User: The target is a peptidoglycan binding-like domain-containing protein from Streptomyces.

Target sequence: MPPPPAAKDPRCPTPVPPAPLAPTLRYGDSGAEVEKLQRLLAARGVYSGKFDGKYGTRTENAVSTFQWQNDIEGDDWGVYGPATRRALEG

Starting nanobody, numbered sequentially like the target: EVQLQASGGGFVQPGGSLRLSCAASGAISDDSLIGWFRQAPGKEREFVSAIKTRRRTTHYYADSVKGRFTISRDNSKNTVYLQMNSLRAEDTATYYCAWLVLIGGGYFEIYWGQGTQVTVSS

A model of the two together, with the target as the first chain:
């Protein structure tokens, strides 16, 4: 007789939902997270465009430059993913 | 000056493999990448992969090729390779080797080599 699947005890408190993951940002995205990224990249000297919150070519180039300068692996070229975020924000 | 000579293109069936070579001649700076771009008819040239030319072996891939393509370099031959596995019809394109040099303002200056045709068809 196979063992039953694991089930939550109904008397246990529900698990706390995990904190929201910070979003991956890429070409075409917009919003406050993109503006924050642009300001962080400008502080590192790799972004000189407007802080318009629009992930365009200038933001993509700056992310790529940051990734190259810091030997970031694990994220796509020009994409602000978890590895790049950790290096920039961590 | 850096001169780039691409080779290794050809015709291959879906699921097949090809290896592209990019032989570089001339002085390669520490602040550069050598990589590959591709352009299918009627489409814009797009990034495929790049590798740092010196020090650390840091490498980059477009999402569409991750897990299928592998970039590498042989410093003794001053050559960068792109191993293309599990090829699909959508990989059909002219592949261009490129030297990417970091310049001020966070931009890469791109020096294009010649193209080599890759055709994936049954």
């Amino acid at each position: 007789m196979p063992p039953p699947p694991a089930a939550k005890d109904p008397r246990c408190p529900t698990p706390v939902p995990p904190a929201p993951l910070a979003p991956t940002l890429r070409y075409g995205d917009s919003g406050a997270e993109v503006e924050k990224l642009q300001r962080l990249l400008a502080a590192r000297g790799v972004y000189s465009g407007k802080f318009d919150g629009k992930y365009g070519t200038r933001t993509e180039n700056a992310v790529s430059t940051f990734q190259w300068q810091n030997d970031i692996e694990g994220d796509d070229w020009g994409v602000y993913g978890p590895a790049t975020r950790r290096a920039l924000e961590g | 000056e850096v001169q780039l000579q691409a080779s290794g293109g050809g015709f291959v069936q879906p699921g097949g493999s090809l290896r592209l070579s990019c032989a570089a001649s001339g002085a390669i700076s520490d602040d550069s990448l050598i990589g590959w771009f591709r352009q299918a008819p009627g489409k814009e040239r797009e990034f495929v992969s790049a590798i740092k030319t010196r020090r650390r072996t840091t490498h980059y891939y477009a999402d569409s090729v991750k897990g299928r393509f592998t970039i590498s370099r042989d410093n003794s031959k001053n050559t960068v390779y792109l191993q293309m596995n599990s090829l699909r019809a959508e990989d059909t394109a002219t592949y261009y080797c490129a030297w990417l040099v970091l310049i001020g303002g966070g931009y890469f200056e791109i020096y294009w080599g010649q193209g080599t045709q890759v055709t994936v068809s049954s």

Advisor: All structures and effects of edits discussed here are computed predictions, not measurements.

User: The nanobody's Phe108, in CDR3, rests against target Trp68 and Trp77. Would the Phe108Trp mutant be preferred over the starting sequence for engaging the target?

Advisor: Yes, it is predicted to bind better. Trp108 keeps both tryptophan contacts and adds packing and a hydrogen bond with target Thr65. Its larger ring and NH donor probably outweigh losses elsewhere, including binder Lys66's salt bridge to target Asp76. This mutant becomes the parent sequence, the best so far and the base for further edits.

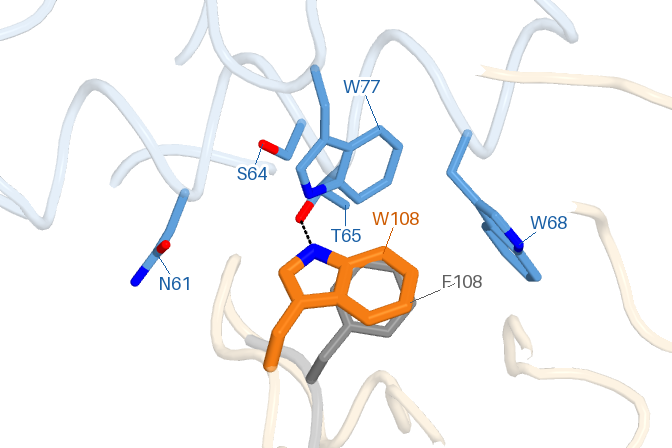
Phe108Trp near target Thr65, Trp68 and Trp77, with the old side chain gray, the new one orange and target residues blue. Here and below, any dashes link polar atoms that lie close in one sampled model; the description keeps to bonds found in a majority of the models.

User: Next door, binder Tyr107 now only grazes target Thr65. True or false: Tyr107Val would boost predicted affinity.

Advisor: True, predicted affinity goes up, and Val107 joins the parent sequence. Valine makes no lasting contact with the target, so the contacts do not explain the gain.

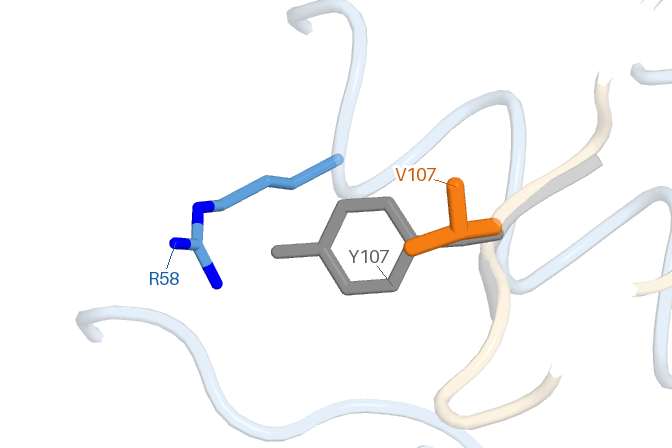
Tyr107Val, shown with target Arg58.

User: Binder Leu33 in CDR1 lies against target Trp68 and Trp77. Thr58 in CDR2 hydrogen-bonds to target Asp71 and touches Glu73, while binder Trp108 spans target Asn61, Thr65 and both tryptophans. Should Leu33Ile/Thr58Ile/Trp108Phe go into the affinity-maturation round?

Advisor: No; it seems to undermine predicted binding severely, so the parent sequence stays. The mutant cannot be placed reliably on the target, and with three simultaneous edits, none can be singled out.

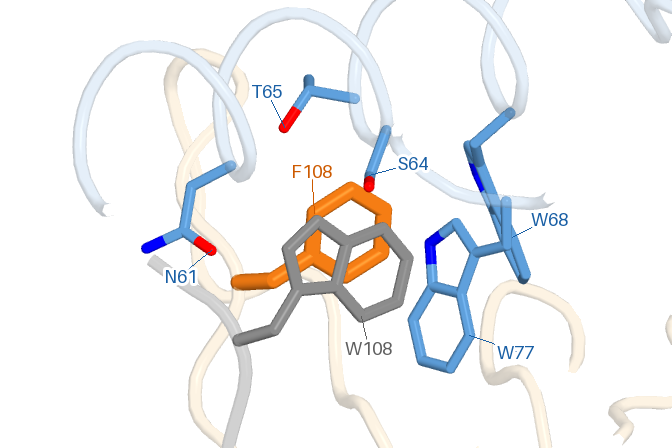
The Trp108Phe edit, with target Asn61, Thr65, Trp68 and Trp77.

User: Ser32 in CDR1 brushes target Trp68, binder Thr58 bonds to target Asp71, and Gly106 in CDR3 skims target Val46, Asn61 and Thr65. Is Ser32Gly/Thr58Ile/Gly106Asp likely to strengthen binding?

Advisor: Yes, the prediction is stronger binding, and all three edits enter the parent sequence. Asp106 forms a salt bridge with target Arg58, hydrogen-bonds to Ser48 and packs against Tyr47 and Ala62, while its backbone bonds to target Val46 and Asn61. Gly32 makes a backbone hydrogen bond to target Trp68. Ile58 gives up threonine's hydrogen bond but still touches target Asp71 and Glu73, which gain salt bridges from binder Arg55 and Arg56, respectively. The aspartate's polar network is a plausible source of the gain, though its share is not isolated.

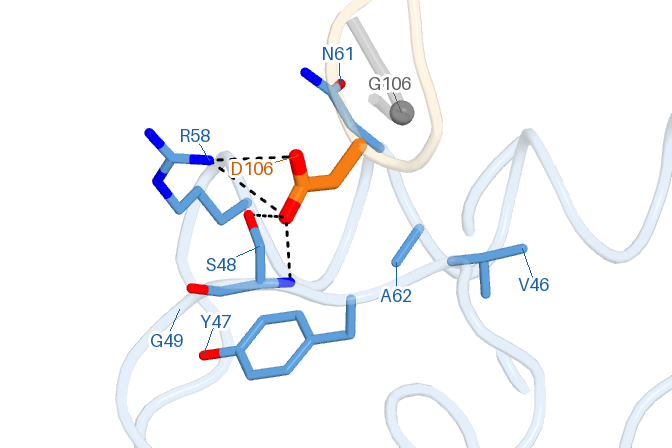
Gly106Asp among target Val46, Tyr47, Ser48, Arg58, Asn61 and Ala62.

User: Binder Leu33 still touches target Trp68 and Trp77. Real talk, is Leu33Phe bad news for binding?

Advisor: Yes, predicted binding suffers badly. Phenylalanine reaches both tryptophans, but binder Gly32 loses its bond to target Trp68, and binder Asp106 loses its backbone bond to target Val46 and its packing with Tyr47. The bulkier ring may shift how the nanobody sits.

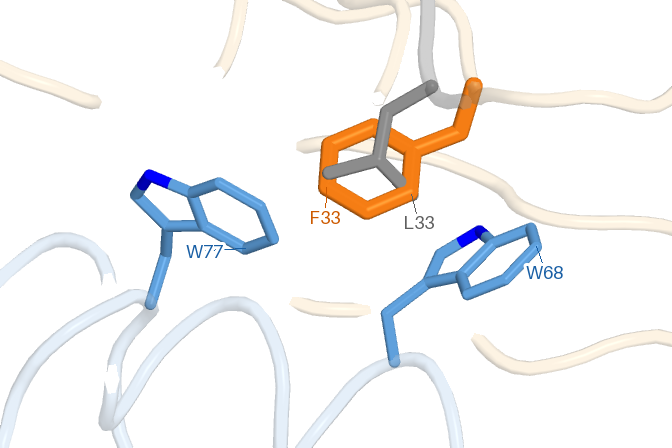
Leu33Phe beside target Trp68 and Trp77.

User: Leu102 in CDR3 sits against target Thr65 and Trp68. Would Leu102Phe be preferred over the parent sequence?

Advisor: No, the parent sequence is predicted to bind far better. Phe102 touches the same residues, yet binder Gly32 and Asp106 lose the same contacts as with Leu33Phe. Extra bulk beside target Trp68 again seems to disturb the wider fit.

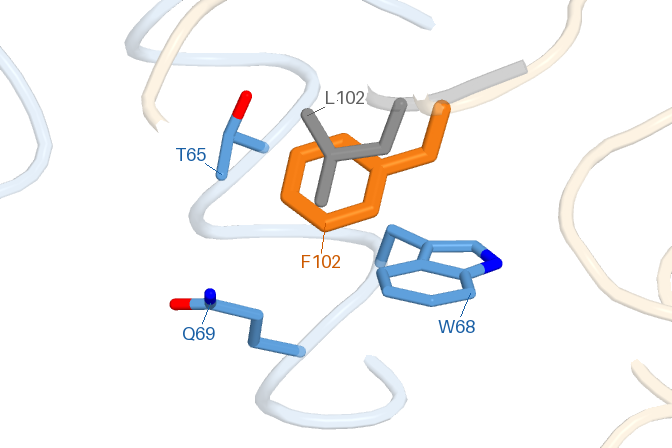
Leu102Phe with target Thr65, Trp68 and Gln69.

User: Arg54 in CDR2 leans on target Trp68. True or false: Arg54Gln would boost predicted affinity.

Advisor: False; computed affinity stays about level, and the parent sequence keeps arginine. Glutamine also leans on Trp68, suggesting that this contact needs no positive charge. Binder Lys52 loses its hydrogen bond to that tryptophan's backbone, while binder Arg55 gains one.

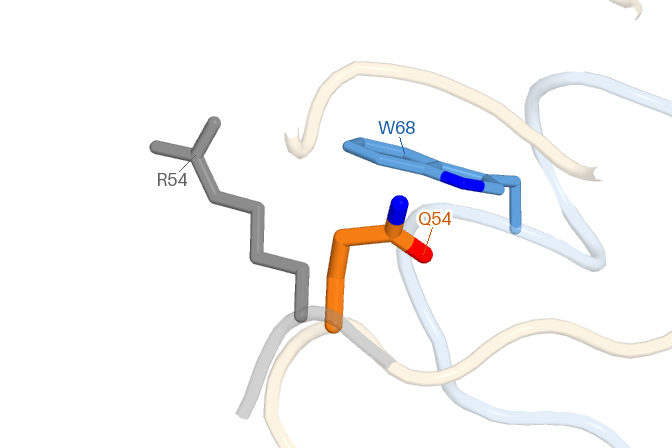
Arg54Gln next to target Trp68.

User: Binder Leu33 contacts both target tryptophans, Asp106 holds its network around target Ser48 and Arg58, and Trp108 covers target Asn61, Ser64, Thr65, Trp68 and Trp77. Should Leu33Tyr/Asp106Leu/Trp108Leu go forward?

Advisor: No; modelled binding is much worse, and no dependable arrangement of the complex emerges. Added bulk at 33, a lost charge at 106 and a lost ring at 108 could each contribute.

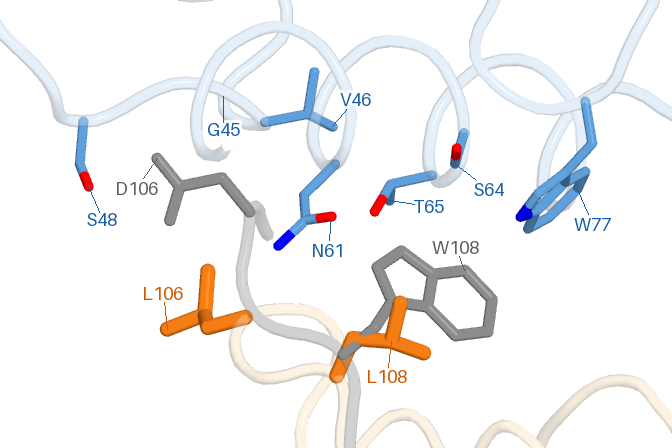
Asp106Leu and Trp108Leu laid onto the parent sequence's pose, near target Val46, Ser48, Asn61, Thr65 and Trp77.

User: Besides its packing, binder Trp108 hydrogen-bonds to target Thr65 and the backbone of Asn61. Is Trp108Phe alone likely to strengthen binding?

Advisor: No, it is expected to weaken it greatly, leaving the nanobody's position on the target uncertain. Phenylalanine offers less surface and no side-chain donor, which probably explains why tryptophan is favored both here and in the first mutant.

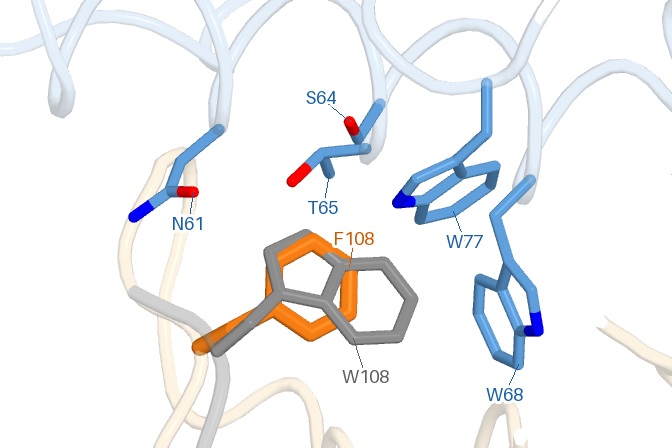
Trp108Phe with target Asn61, Ser64, Thr65, Trp68 and Trp77.

User: Binder Leu102 and Trp108 both contact target Thr65 and Trp68, and binder Asp106 pairs with target Arg58. Frankly, is Leu102Ser/Asp106Tyr/Trp108Ile bad news?

Advisor: Yes, predicted binding falls steeply, with no trustworthy structure to inspect. The edits shrink two hydrophobic side chains and remove the charge facing Arg58, all plausible costs that this mutant cannot separate.

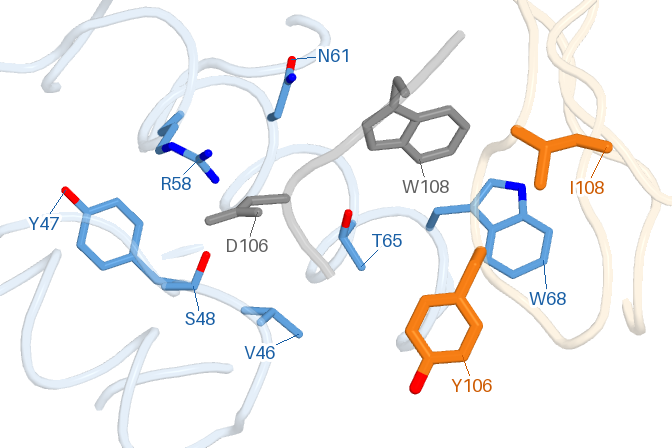
Asp106Tyr and Trp108Ile laid onto the parent sequence's pose, near target Ser48, Arg58, Asn61, Thr65 and Trp68.

User: Asp31 in CDR1 hardly reaches target Trp68. Would Asp31Phe be preferred over the parent sequence?

Advisor: No; neither is predicted to bind better, so Asp31 stays. Phe31 does pack against Trp68, while target Glu73 trades a salt bridge with binder Arg56 for a backbone hydrogen bond from binder His59. An added contact need not bring a net gain.

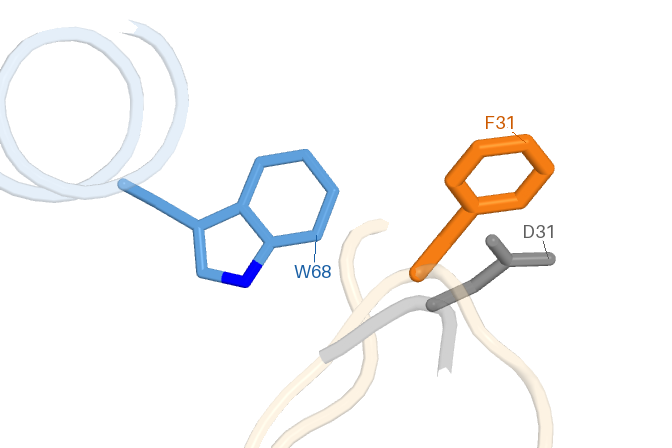
Asp31Phe beside target Trp68.

User: Binder Asp31 grazes target Trp68, Gly32 bonds to it through the backbone, and binder Val107 just brushes target Asn61. True or false: Asp31Thr/Gly32Trp/Val107Gln would raise predicted affinity.

Advisor: False; predicted affinity drops sharply. All three new residues make only glancing contacts, the backbone bond at 32 disappears, and binder Arg54 comes off target Trp68. Replacing the flexible glycine is a reasonable suspect, but it is not isolated here.

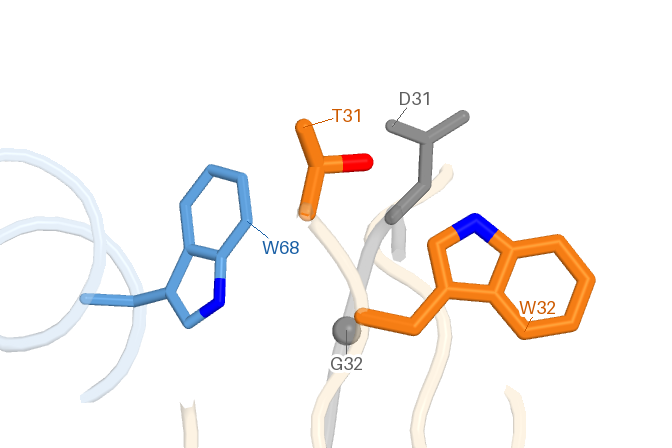
Gly32Trp and Asp31Thr near target Trp68.

User: Back to binder Leu33, against target Trp68 and Trp77. Should Leu33Trp go into the maturation round?

Advisor: No; it is predicted to undermine binding heavily, and the complex has no convincing geometry. Together with Leu33Phe, this suggests that leucine fits against the two tryptophans better than a large aromatic ring does.

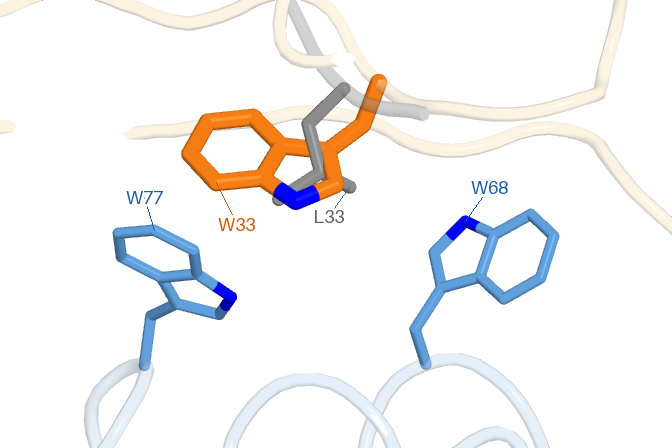
Leu33Trp with target Trp68 and Trp77.

User: Leu100 in CDR3 rests on target Trp77. Is Leu100Ile likely to strengthen binding?

Advisor: No, computed binding is far weaker. Ile100 has no stable target contact, and binder Asp106 loses its bond to target Val46 and its packing with Tyr47. Isoleucine is the same size as leucine but branches closer to the backbone, so shape probably matters here.

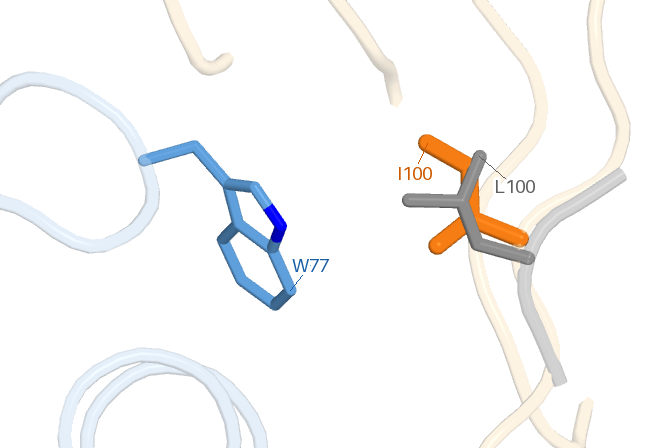
Leu100Ile beside target Trp77.

User: Binder Asp31 skims target Trp68, while binder Leu33 and Arg54 pack against it, Leu33 also reaching target Trp77. Real talk, is Asp31Phe/Leu33Trp/Arg54Gln bad news?

Advisor: Yes, modelled binding suffers greatly, and the nanobody finds no reliable placement. Leu33Trp is the likely cause, since it is damaging alone whereas the other two are individually about neutral.

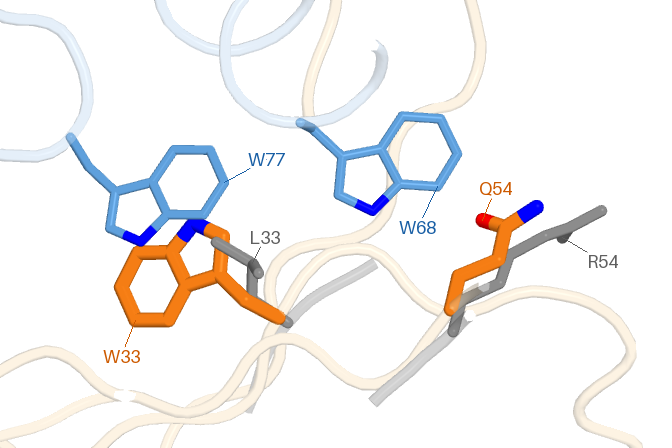
Leu33Trp and Arg54Gln with target Trp68 and Trp77.

User: Binder Gly32 has that backbone hydrogen bond to target Trp68. Would Gly32Val be preferred over the parent sequence?

Advisor: No, the parent sequence is expected to bind much better. Val32 loses the bond and merely brushes Trp68, and binder Asp106 and Trp108 lose bonds to the backbones of target Val46 and Asn61, respectively. Glycine may permit a close approach or backbone shape that serine, tryptophan and valine do not.

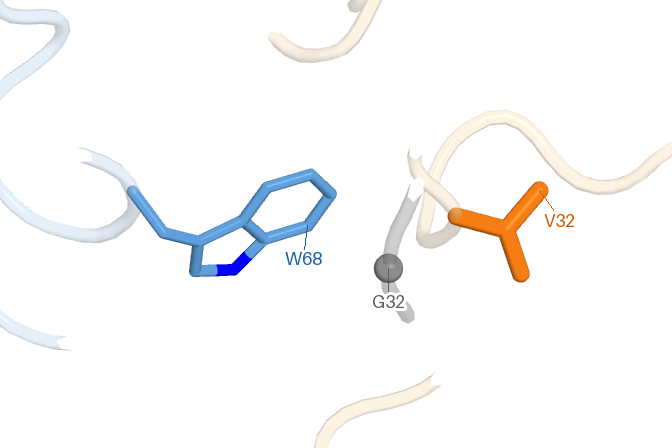
Gly32Val next to target Trp68.

User: Binder Asp31 still has only marginal contact with target Trp68. True or false: Asp31Gly would boost predicted affinity.

Advisor: False; predicted affinity stays about level, and the parent sequence is unchanged. Gly31 likewise only skims Trp68. With aspartate, phenylalanine and glycine faring alike, this side chain appears to matter little.

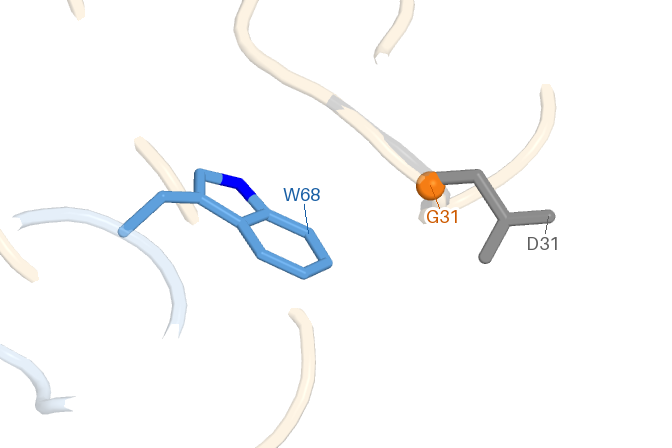
Asp31Gly near target Trp68.

User: Binder Leu33 touches both target tryptophans, with binder Arg54 on target Trp68 and binder Leu100 on target Trp77. Should Leu33Trp/Arg54Gln/Leu100Ile go forward?

Advisor: No; predicted binding is far worse. All three positions keep their partners, and Trp33 adds target Ser64, but binder Lys52, Asp63 and Lys66 lose hydrogen bonds to the target. Leu33Trp and Leu100Ile are each harmful alone, so both may contribute despite the retained packing.

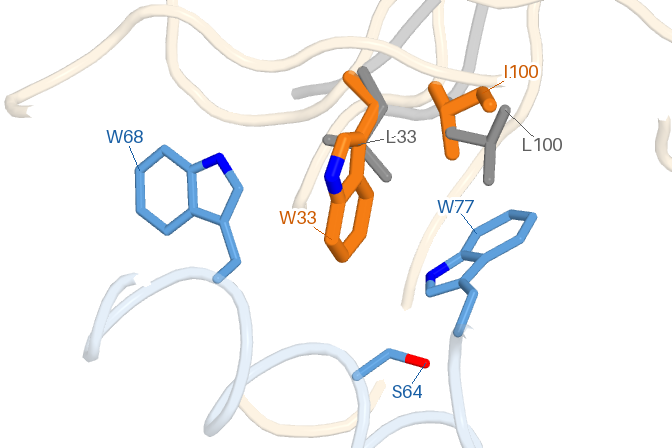
Leu33Trp and Leu100Ile with target Ser64, Trp68 and Trp77.

User: Which design comes out best overall?

Advisor: The parent sequence carrying Ser32Gly/Thr58Ile/Gly106Asp/Tyr107Val/Phe108Trp. It is predicted to bind far better than the starting nanobody, with a confidently modelled interface.

Final sequence: EVQLQASGGGFVQPGGSLRLSCAASGAISDDGLIGWFRQAPGKEREFVSAIKTRRRTIHYYADSVKGRFTISRDNSKNTVYLQMNSLRAEDTATYYCAWLVLIGGDVWEIYWGQGTQVTVSS

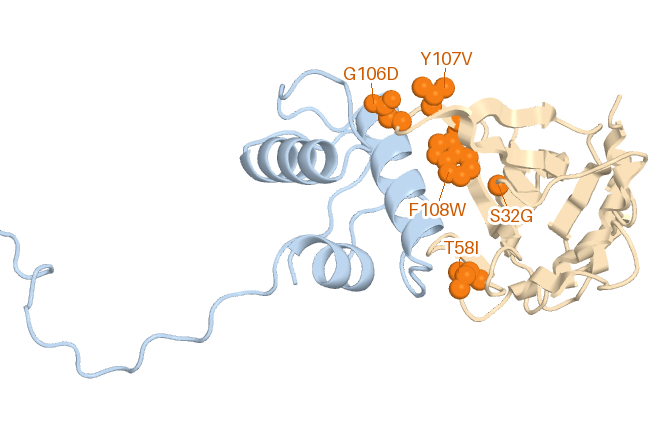
The whole final complex, with the target pale blue, the binder pale orange and side chains that differ from the start as orange spheres.

User: What does this target want from a binder?

Advisor: The predictions favor a closely fitted hydrophobic surface around target Thr65, Trp68 and Trp77. On the binder, that means tryptophan at 108, for broad packing plus hydrogen bonding, and leucines at 33, 100 and 102. Framework Phe47 and Tyr60 also cover target Trp77, and glycine is favored at binder position 32, where the backbone bonds to target Trp68.

Around this core, the favored design has complementary polar groups. Binder Asp106 faces target Ser48 and Arg58, though it is only ever changed alongside other positions. Binder Lys52, Arg55 and Arg56, which no edit tests, offer positive charges to target Asp71 and Glu73. Binder positions 31 and 54 tolerate the single replacements tried, and valine is preferred to tyrosine at 107 for no evident reason.

The predictions argue against aromatic rings at binder positions 33 and 102, isoleucine at 100, a bulky residue at 32 and a smaller one at 108. Around the target's two tryptophans, they favor side chains of matching shape over ones that are merely large or hydrophobic.